# Mutating a nanobody against a helix-turn-helix domain protein

The target was a helix-turn-helix domain protein from Lactobacillales, possibly one domain of a longer chain. Its site combined a helical surface with neighbouring strands and loops, and the binder was a 118-residue nanobody.

Target sequence: MELKIDKLTLDDPAFKIIDDRVVQQVEQTQGTLLSLLEKKYQFPKYMNKAQAAKYMNVSYNTMMQKYVPNGLKLIIVDGVVRISQDECDRFMEEYQK

Starting nanobody: EVQLVESGGRLVRTGGSLRLSCAASGSLSIFDFVGWFRQAPGKEREVVALIFILSGATWHADFVKGRFTISRDNAKNTVYLQMNSLKPEDTAVYYCAADPKDTYSAYWGQGTQVTVSS

Residues are numbered sequentially along each chain, without an antibody numbering scheme. All structures and outcomes were computed, and none was confirmed by experiment.

The target's helices contributed Lys49, Tyr60, Asn61, Met64 and Gln65, its strands Ile76, Val80, Val81 and Arg82, and its loops Asn48, Val68, Pro69, Leu74 and Gly79. The nanobody met them mainly through its binding loops, CDR1, CDR2 and CDR3. Each trial mutated the working design, meaning the best nanobody so far, and was judged against it.

## 1. D32Y

Asp32 in CDR1 formed a salt bridge with the target's Lys49, hydrogen-bonded to Tyr60, rested against Tyr60 and Met64, and made a backbone hydrogen bond to Gln65. The predicted effect of D32Y on binding was negative, so Asp32 stayed. The variant could not be placed reliably on the target, possibly because tyrosine removed the charge that paired with Lys49.

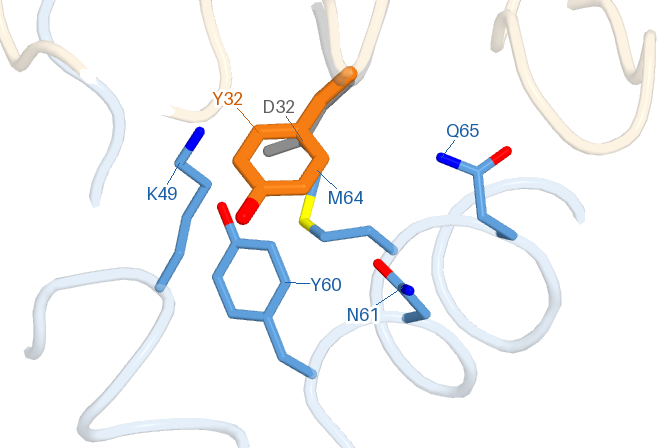
D32Y is overlaid on the earlier pose, with the old side chain gray, the new one orange, and target residues including Lys49 and Tyr60 blue. Only one of the repeated predictions is pictured each time, with dashes for its possible hydrogen bonds; some don't hold up in repeat predictions, and the text doesn't count them.

## 2. D99L

Asp99 in CDR3 also formed a salt bridge with the target's Lys49. Once D99L was in place, the nanobody was predicted to bind more loosely, and the mutation was set aside. Its binding geometry was uncertain, but leucine may have offered too little in this design to repay the lost charge pair.

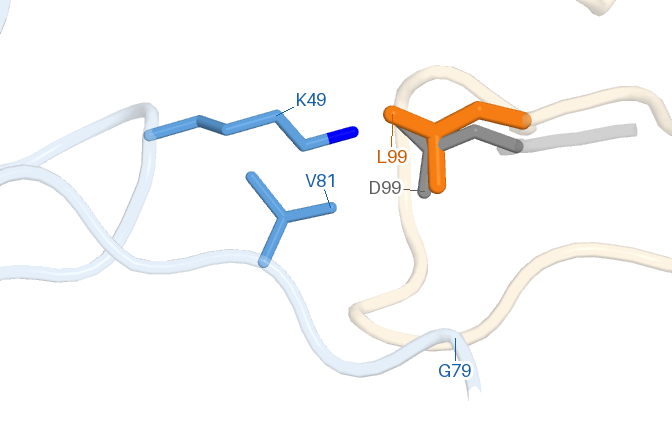
D99L is shown with target Lys49, Gly79 and Val81.

## 3. A106L

Ala106 in CDR3 lay against the target's Gly79. Introducing A106L improved predicted binding, and this became the working design.

Leu106 still touched Gly79, gained a backbone-to-backbone hydrogen bond with it, and reached Val81. The binder's Tyr104 gained contact with target Asn48 and a backbone pairing with Val81. Meanwhile, the binder's Phe33 shifted from target Val81 to Leu74, and its Phe52 lost touch with target Met64. The larger nonpolar side chain probably helped seat CDR3 along the target's strands.

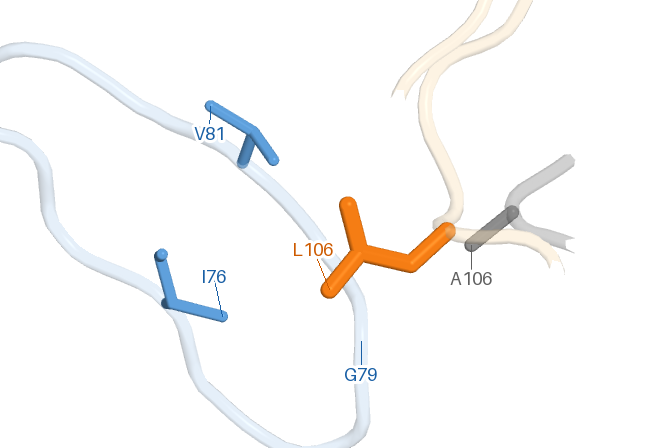
A106L is shown with target Ile76, Gly79 and Val81.

## 4. D99L

In the design carrying Leu106, Asp99 still paired with the target's Lys49. The computed effect of D99L here was positive, and the working design became A106L/D99L.

Leu99 packed against target Lys49 and Val81, while Leu106 gave up its own Val81 contact. Lysine has a long hydrocarbon stem, so it can accept a nonpolar neighbour. Perhaps Leu106 had positioned the loop to make this packing worthwhile. The contrast with trial 2 showed that a mutation's value can depend on the rest of the sequence.

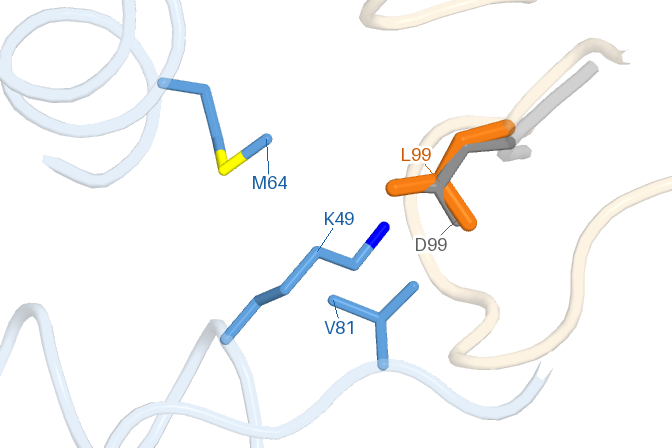
D99L is shown with target Lys49, Met64 and Val81.

## 5. D32Y

Asp32 now supplied the binder's remaining salt bridge to target Lys49, alongside its contacts with Tyr60, Met64 and Gln65. With D32Y in place, the nanobody was predicted to bind far more loosely, and the mutation was dropped. No dependable arrangement emerged. Unlike leucine at 99, tyrosine at 32 was unfavourable in both backgrounds.

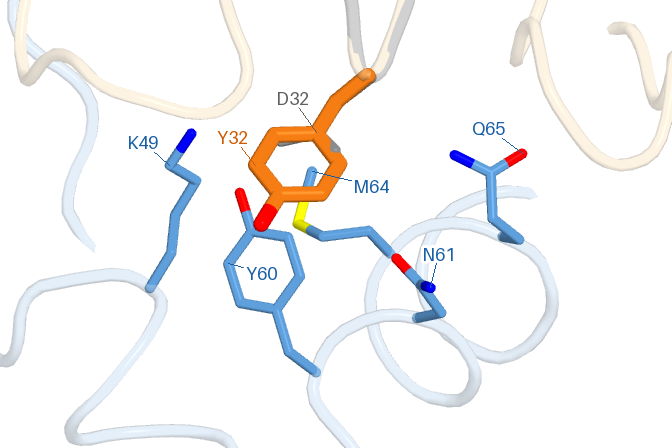
D32Y is overlaid on the earlier pose beside target Lys49, Tyr60, Asn61, Met64 and Gln65.

## 6. D32I

Isoleucine offered a branched hydrocarbon where Asp32 bonded to the target's Lys49 and Tyr60. Introducing D32I brought a steep decline in predicted binding, so aspartate remained. The complex was too uncertain to inspect, but since isoleucine is smaller than tyrosine, ring bulk alone seemed unlikely to explain this position's sensitivity.

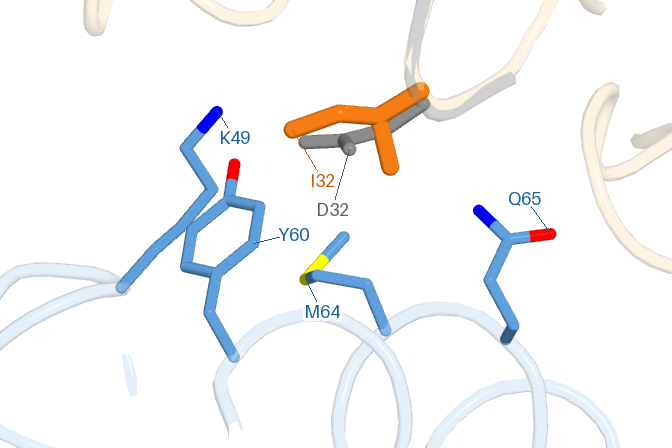
D32I is overlaid on the earlier pose beside target Lys49, Tyr60, Met64 and Gln65.

## 7. F33Y

Phe33 in CDR1 nestled against the target's Met64 and Leu74. The modelled effect of F33Y was strongly negative, and phenylalanine was kept. The new contacts could not be assigned. Tyrosine adds only a hydroxyl, which may have lacked room or a hydrogen-bond partner in this nonpolar patch.

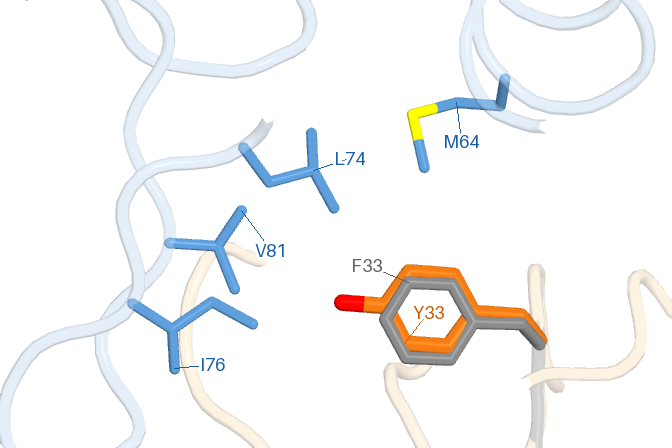
F33Y is overlaid on the earlier pose beside target Met64, Leu74, Ile76 and Val81.

## 8. F52G

Phe52 in CDR2 covered the target's Val68 and Pro69. Once it carried F52G, the nanobody was expected to bind much more weakly, and the change was discarded. Its placement became unclear. Glycine presumably left that hydrophobic surface uncovered and may also have loosened the loop.

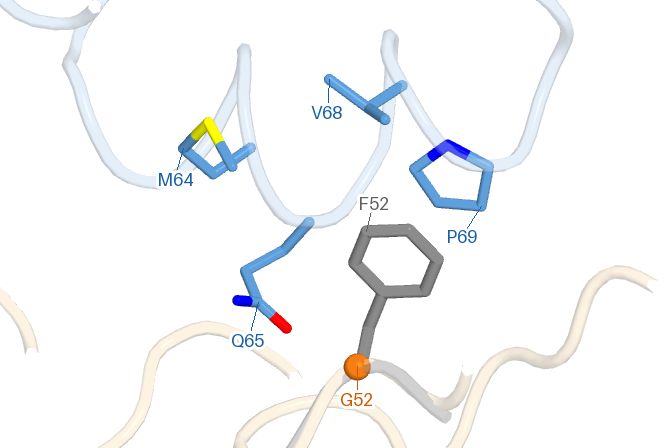
F52G is overlaid on the earlier pose beside target Met64, Gln65, Val68 and Pro69.

## 9. D32F

This mutation put a plain aromatic ring where Asp32 engaged the target's Lys49 and Tyr60. Introducing D32F gave a large fall in computed binding, leaving the working design unchanged. There was no trustworthy geometry to read. Phenylalanine and tyrosine both fared badly, which argued against blaming tyrosine's hydroxyl.

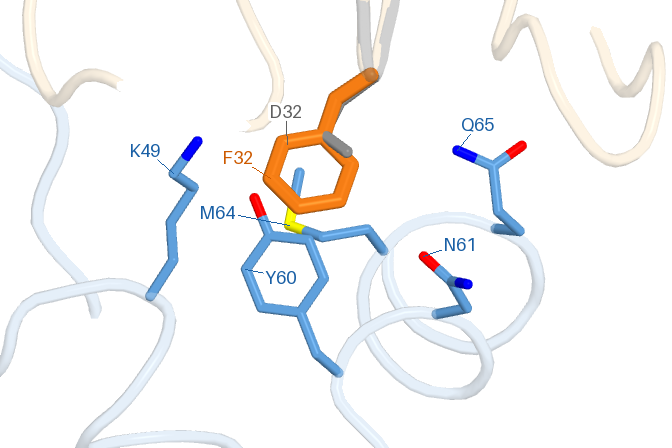
D32F is overlaid on the earlier pose beside target Lys49, Tyr60, Asn61, Met64 and Gln65.

## 10. L106N

Leu106 touched the target's Gly79 and paired with its backbone. The predicted effect of L106N was severely negative, so leucine stayed. The variant had no well-defined position on the target. Asparagine is similar in size but polar, suggesting that nonpolar character mattered even though the hydrogen bond came from the backbone.

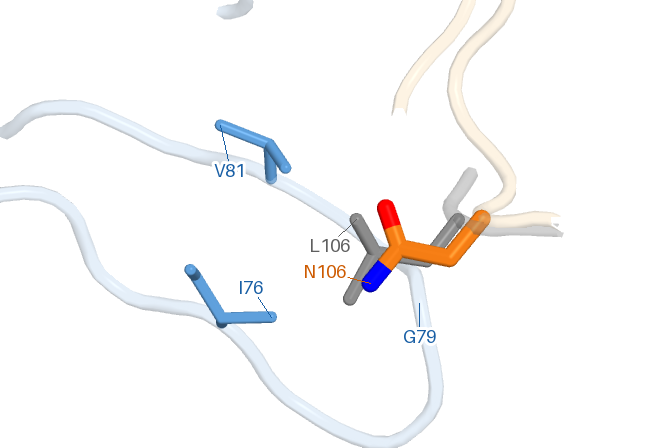
L106N is shown with target Ile76, Gly79 and Val81.

## 11. D32G

Glycine removed the side chain through which Asp32 met the target's Lys49, Tyr60 and Met64. With D32G, modelled binding was far looser and the arrangement unreliable, so Asp32 was retained. Aromatic, branched and minimal replacements had all lost ground, most simply explained by their missing carboxylate.

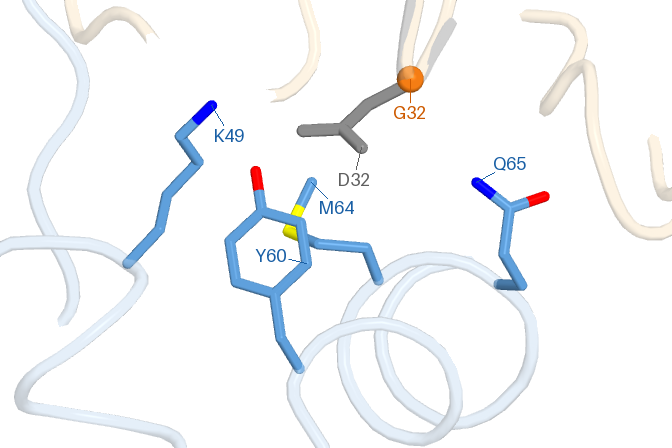
D32G is overlaid on the earlier pose beside target Lys49, Tyr60, Met64 and Gln65.

## 12. L54N

Leu54 in CDR2 leaned on the target's Asn61 and Gln65, with a backbone hydrogen bond to the latter. Introducing L54N lowered predicted binding, and it was not carried forward.

Asn54 preserved the Gln65 contacts and exchanged packing against Asn61 for a hydrogen bond. That bond may not have repaid the lost packing and the cost of stripping water from an amide.

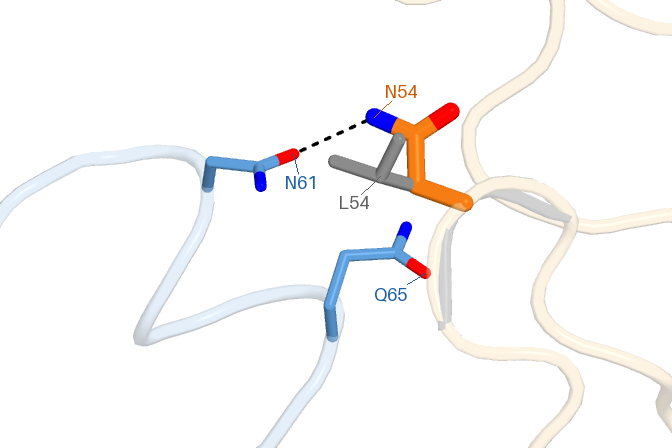
L54N is shown with target Asn61 and Gln65.

## 13. F33K

Lysine brought a flexible, charged side chain where Phe33 contacted the target's Met64 and Leu74. The computed effect of F33K was strongly negative, and Phe33 remained. Although the binding geometry was unresolved, this result and F33Y together suggested a patch intolerant of polar groups.

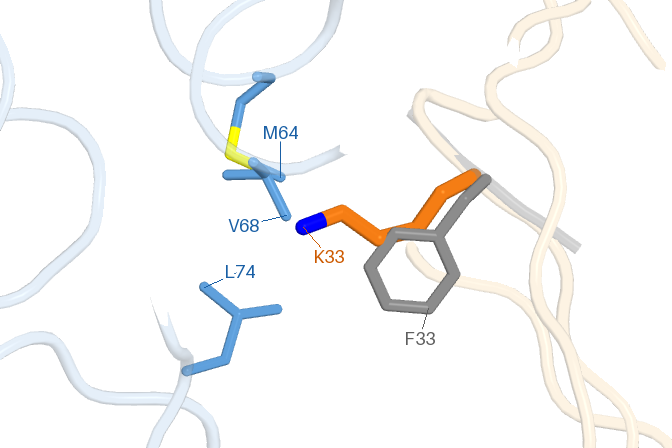
F33K is overlaid on the earlier pose beside target Met64, Val68 and Leu74.

## 14. S55N

Ser55 in CDR2 sat against the target's Gln65, hydrogen-bonding to both its side chain and its backbone. Once S55N was made, the nanobody was predicted to bind far less tightly, so serine was kept. No reliable contacts could be read. Asparagine also forms hydrogen bonds, but its longer reach probably did not fit this close network.

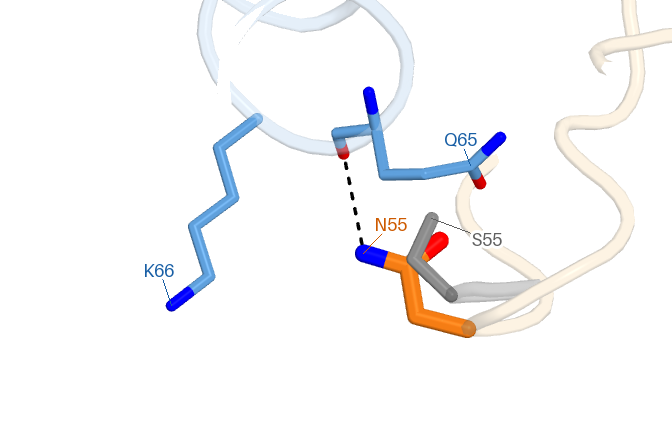
S55N is shown with target Gln65 and Lys66.

## 15. S105R

Ser105 in CDR3 only grazed the target's Gly79 and Val80. Introducing S105R produced essentially no shift in predicted binding, and the working design kept serine. Arg105 lay against Val80 without forming a salt bridge, consistent with a peripheral position that had room to spare.

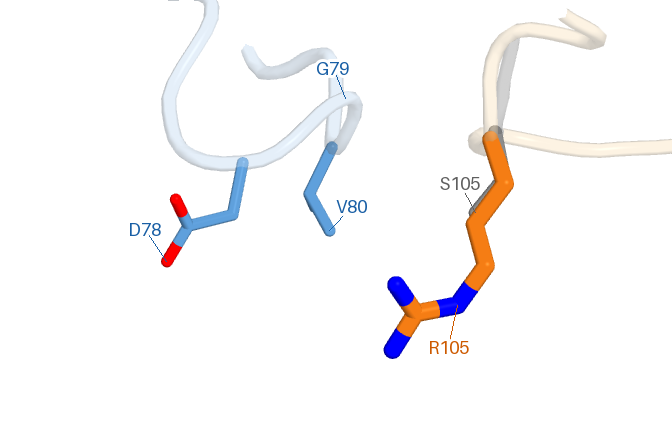
S105R is shown with target Asp78, Gly79 and Val80.

## 16. P100A

Pro100 in CDR3 hydrogen-bonded through its backbone to the target's Lys49. The modelled effect of P100A was sharply negative, so proline stayed. The variant's placement was doubtful, and the old contact did not explain the loss, since alanine has the same backbone carbonyl. Proline's rigidity may have held the loop in shape.

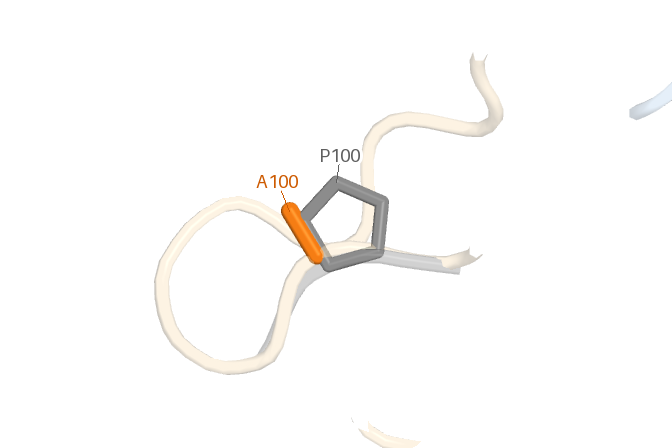
P100A is overlaid on the earlier pose, with no target residue near enough to be drawn.

## 17. F52M

Methionine offered a flexible nonpolar chain where Phe52 met the target's Val68 and Pro69. With F52M in place, predicted binding was much looser, and phenylalanine was retained. The complex was again uncertain. Taken with F52G, this suggested a need for the ring's broad, rigid face as well as its hydrophobicity.

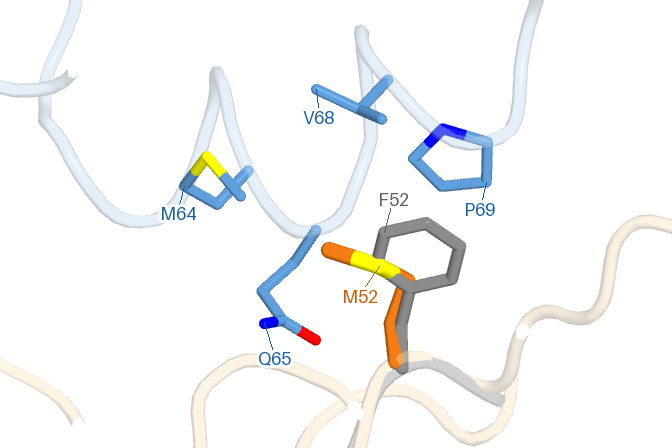
F52M is overlaid on the earlier pose beside target Met64, Gln65, Val68 and Pro69.

## 18. L106F

Leu106 met the target's Gly79 through packing and a backbone hydrogen bond. Introducing L106F brought a decline in computed binding, so leucine remained.

Phe106 kept those interactions and also reached target Ile76 and Val81, so the contacts alone did not explain the decline. Given the alanine and asparagine results, a medium-sized nonpolar side chain seemed to fit best.

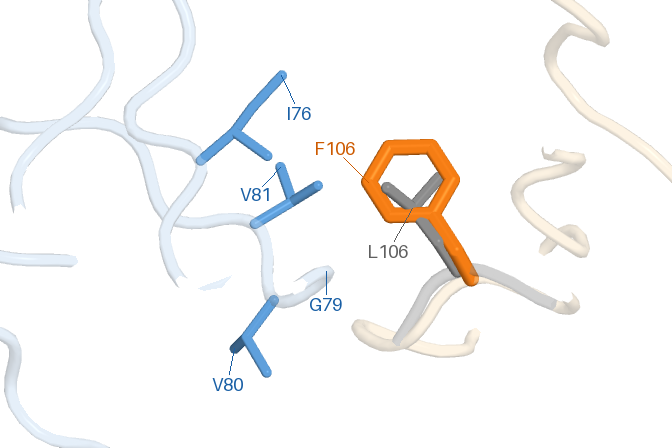
L106F is shown with the old binder overlaid on the new pose, beside target Ile76, Gly79, Val80 and Val81.

## 19. Y104D

Tyr104 in CDR3 rested on the target's Val80 and paired with the backbone of Val81. The predicted effect of Y104D was positive, and it joined the working design.

Asp104 kept the Val81 pairing, touched Asn48 instead of Val80, and hydrogen-bonded to the backbone of Lys49. A short carboxylate readily accepts a bond from a backbone amide, which plausibly accounted for the gain.

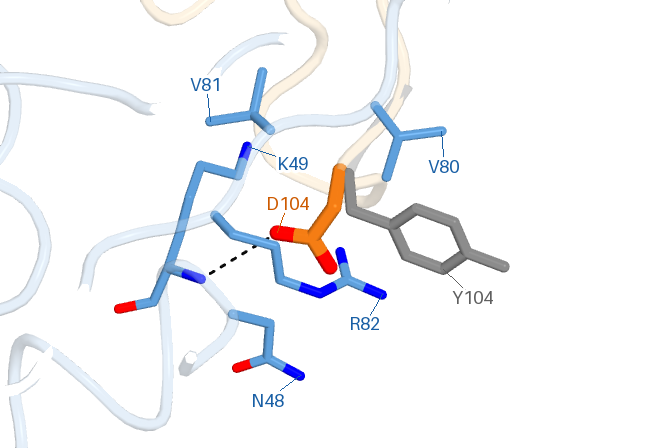
Y104D is shown with target Asn48, Lys49, Val80, Val81 and Arg82.

## What the target wants from a binder

The best design was D99L/Y104D/A106L, which had a confidently modelled interface and far better predicted binding than the start.

Final nanobody: EVQLVESGGRLVRTGGSLRLSCAASGSLSIFDFVGWFRQAPGKEREVVALIFILSGATWHADFVKGRFTISRDNAKNTVYLQMNSLKPEDTAVYYCAALPKDTDSLYWGQGTQVTVSS

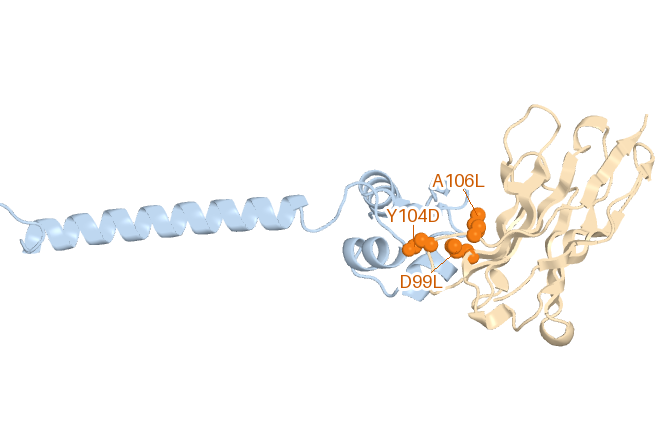
The whole final complex is shown with the target pale blue, the binder pale orange, and side chains that differ from the start as orange spheres.

Around the target's helices, the predictions favoured an aspartate at binder position 32 for Lys49 and Tyr60, and phenylalanines at 33 and 52 for the nonpolar surface of Met64, Leu74, Val68 and Pro69. Beside target Gln65, they favoured leucine at 54 and a small, hydrogen-bonding serine at 55.

In CDR3, they favoured proline at 100, aspartate at 104 for the backbone of target Lys49, and leucine at 106, with the backbones of 104 and 106 paired to target Val81 and Gly79. Leucine at 99 helped only once Leu106 was present, while position 105 accepted serine or arginine.

The predictions argued against removing the carboxylate at 32, adding polarity at 33, 54 or 106, giving up the rings at 52 or 100, and going larger than serine at 55 or leucine at 106.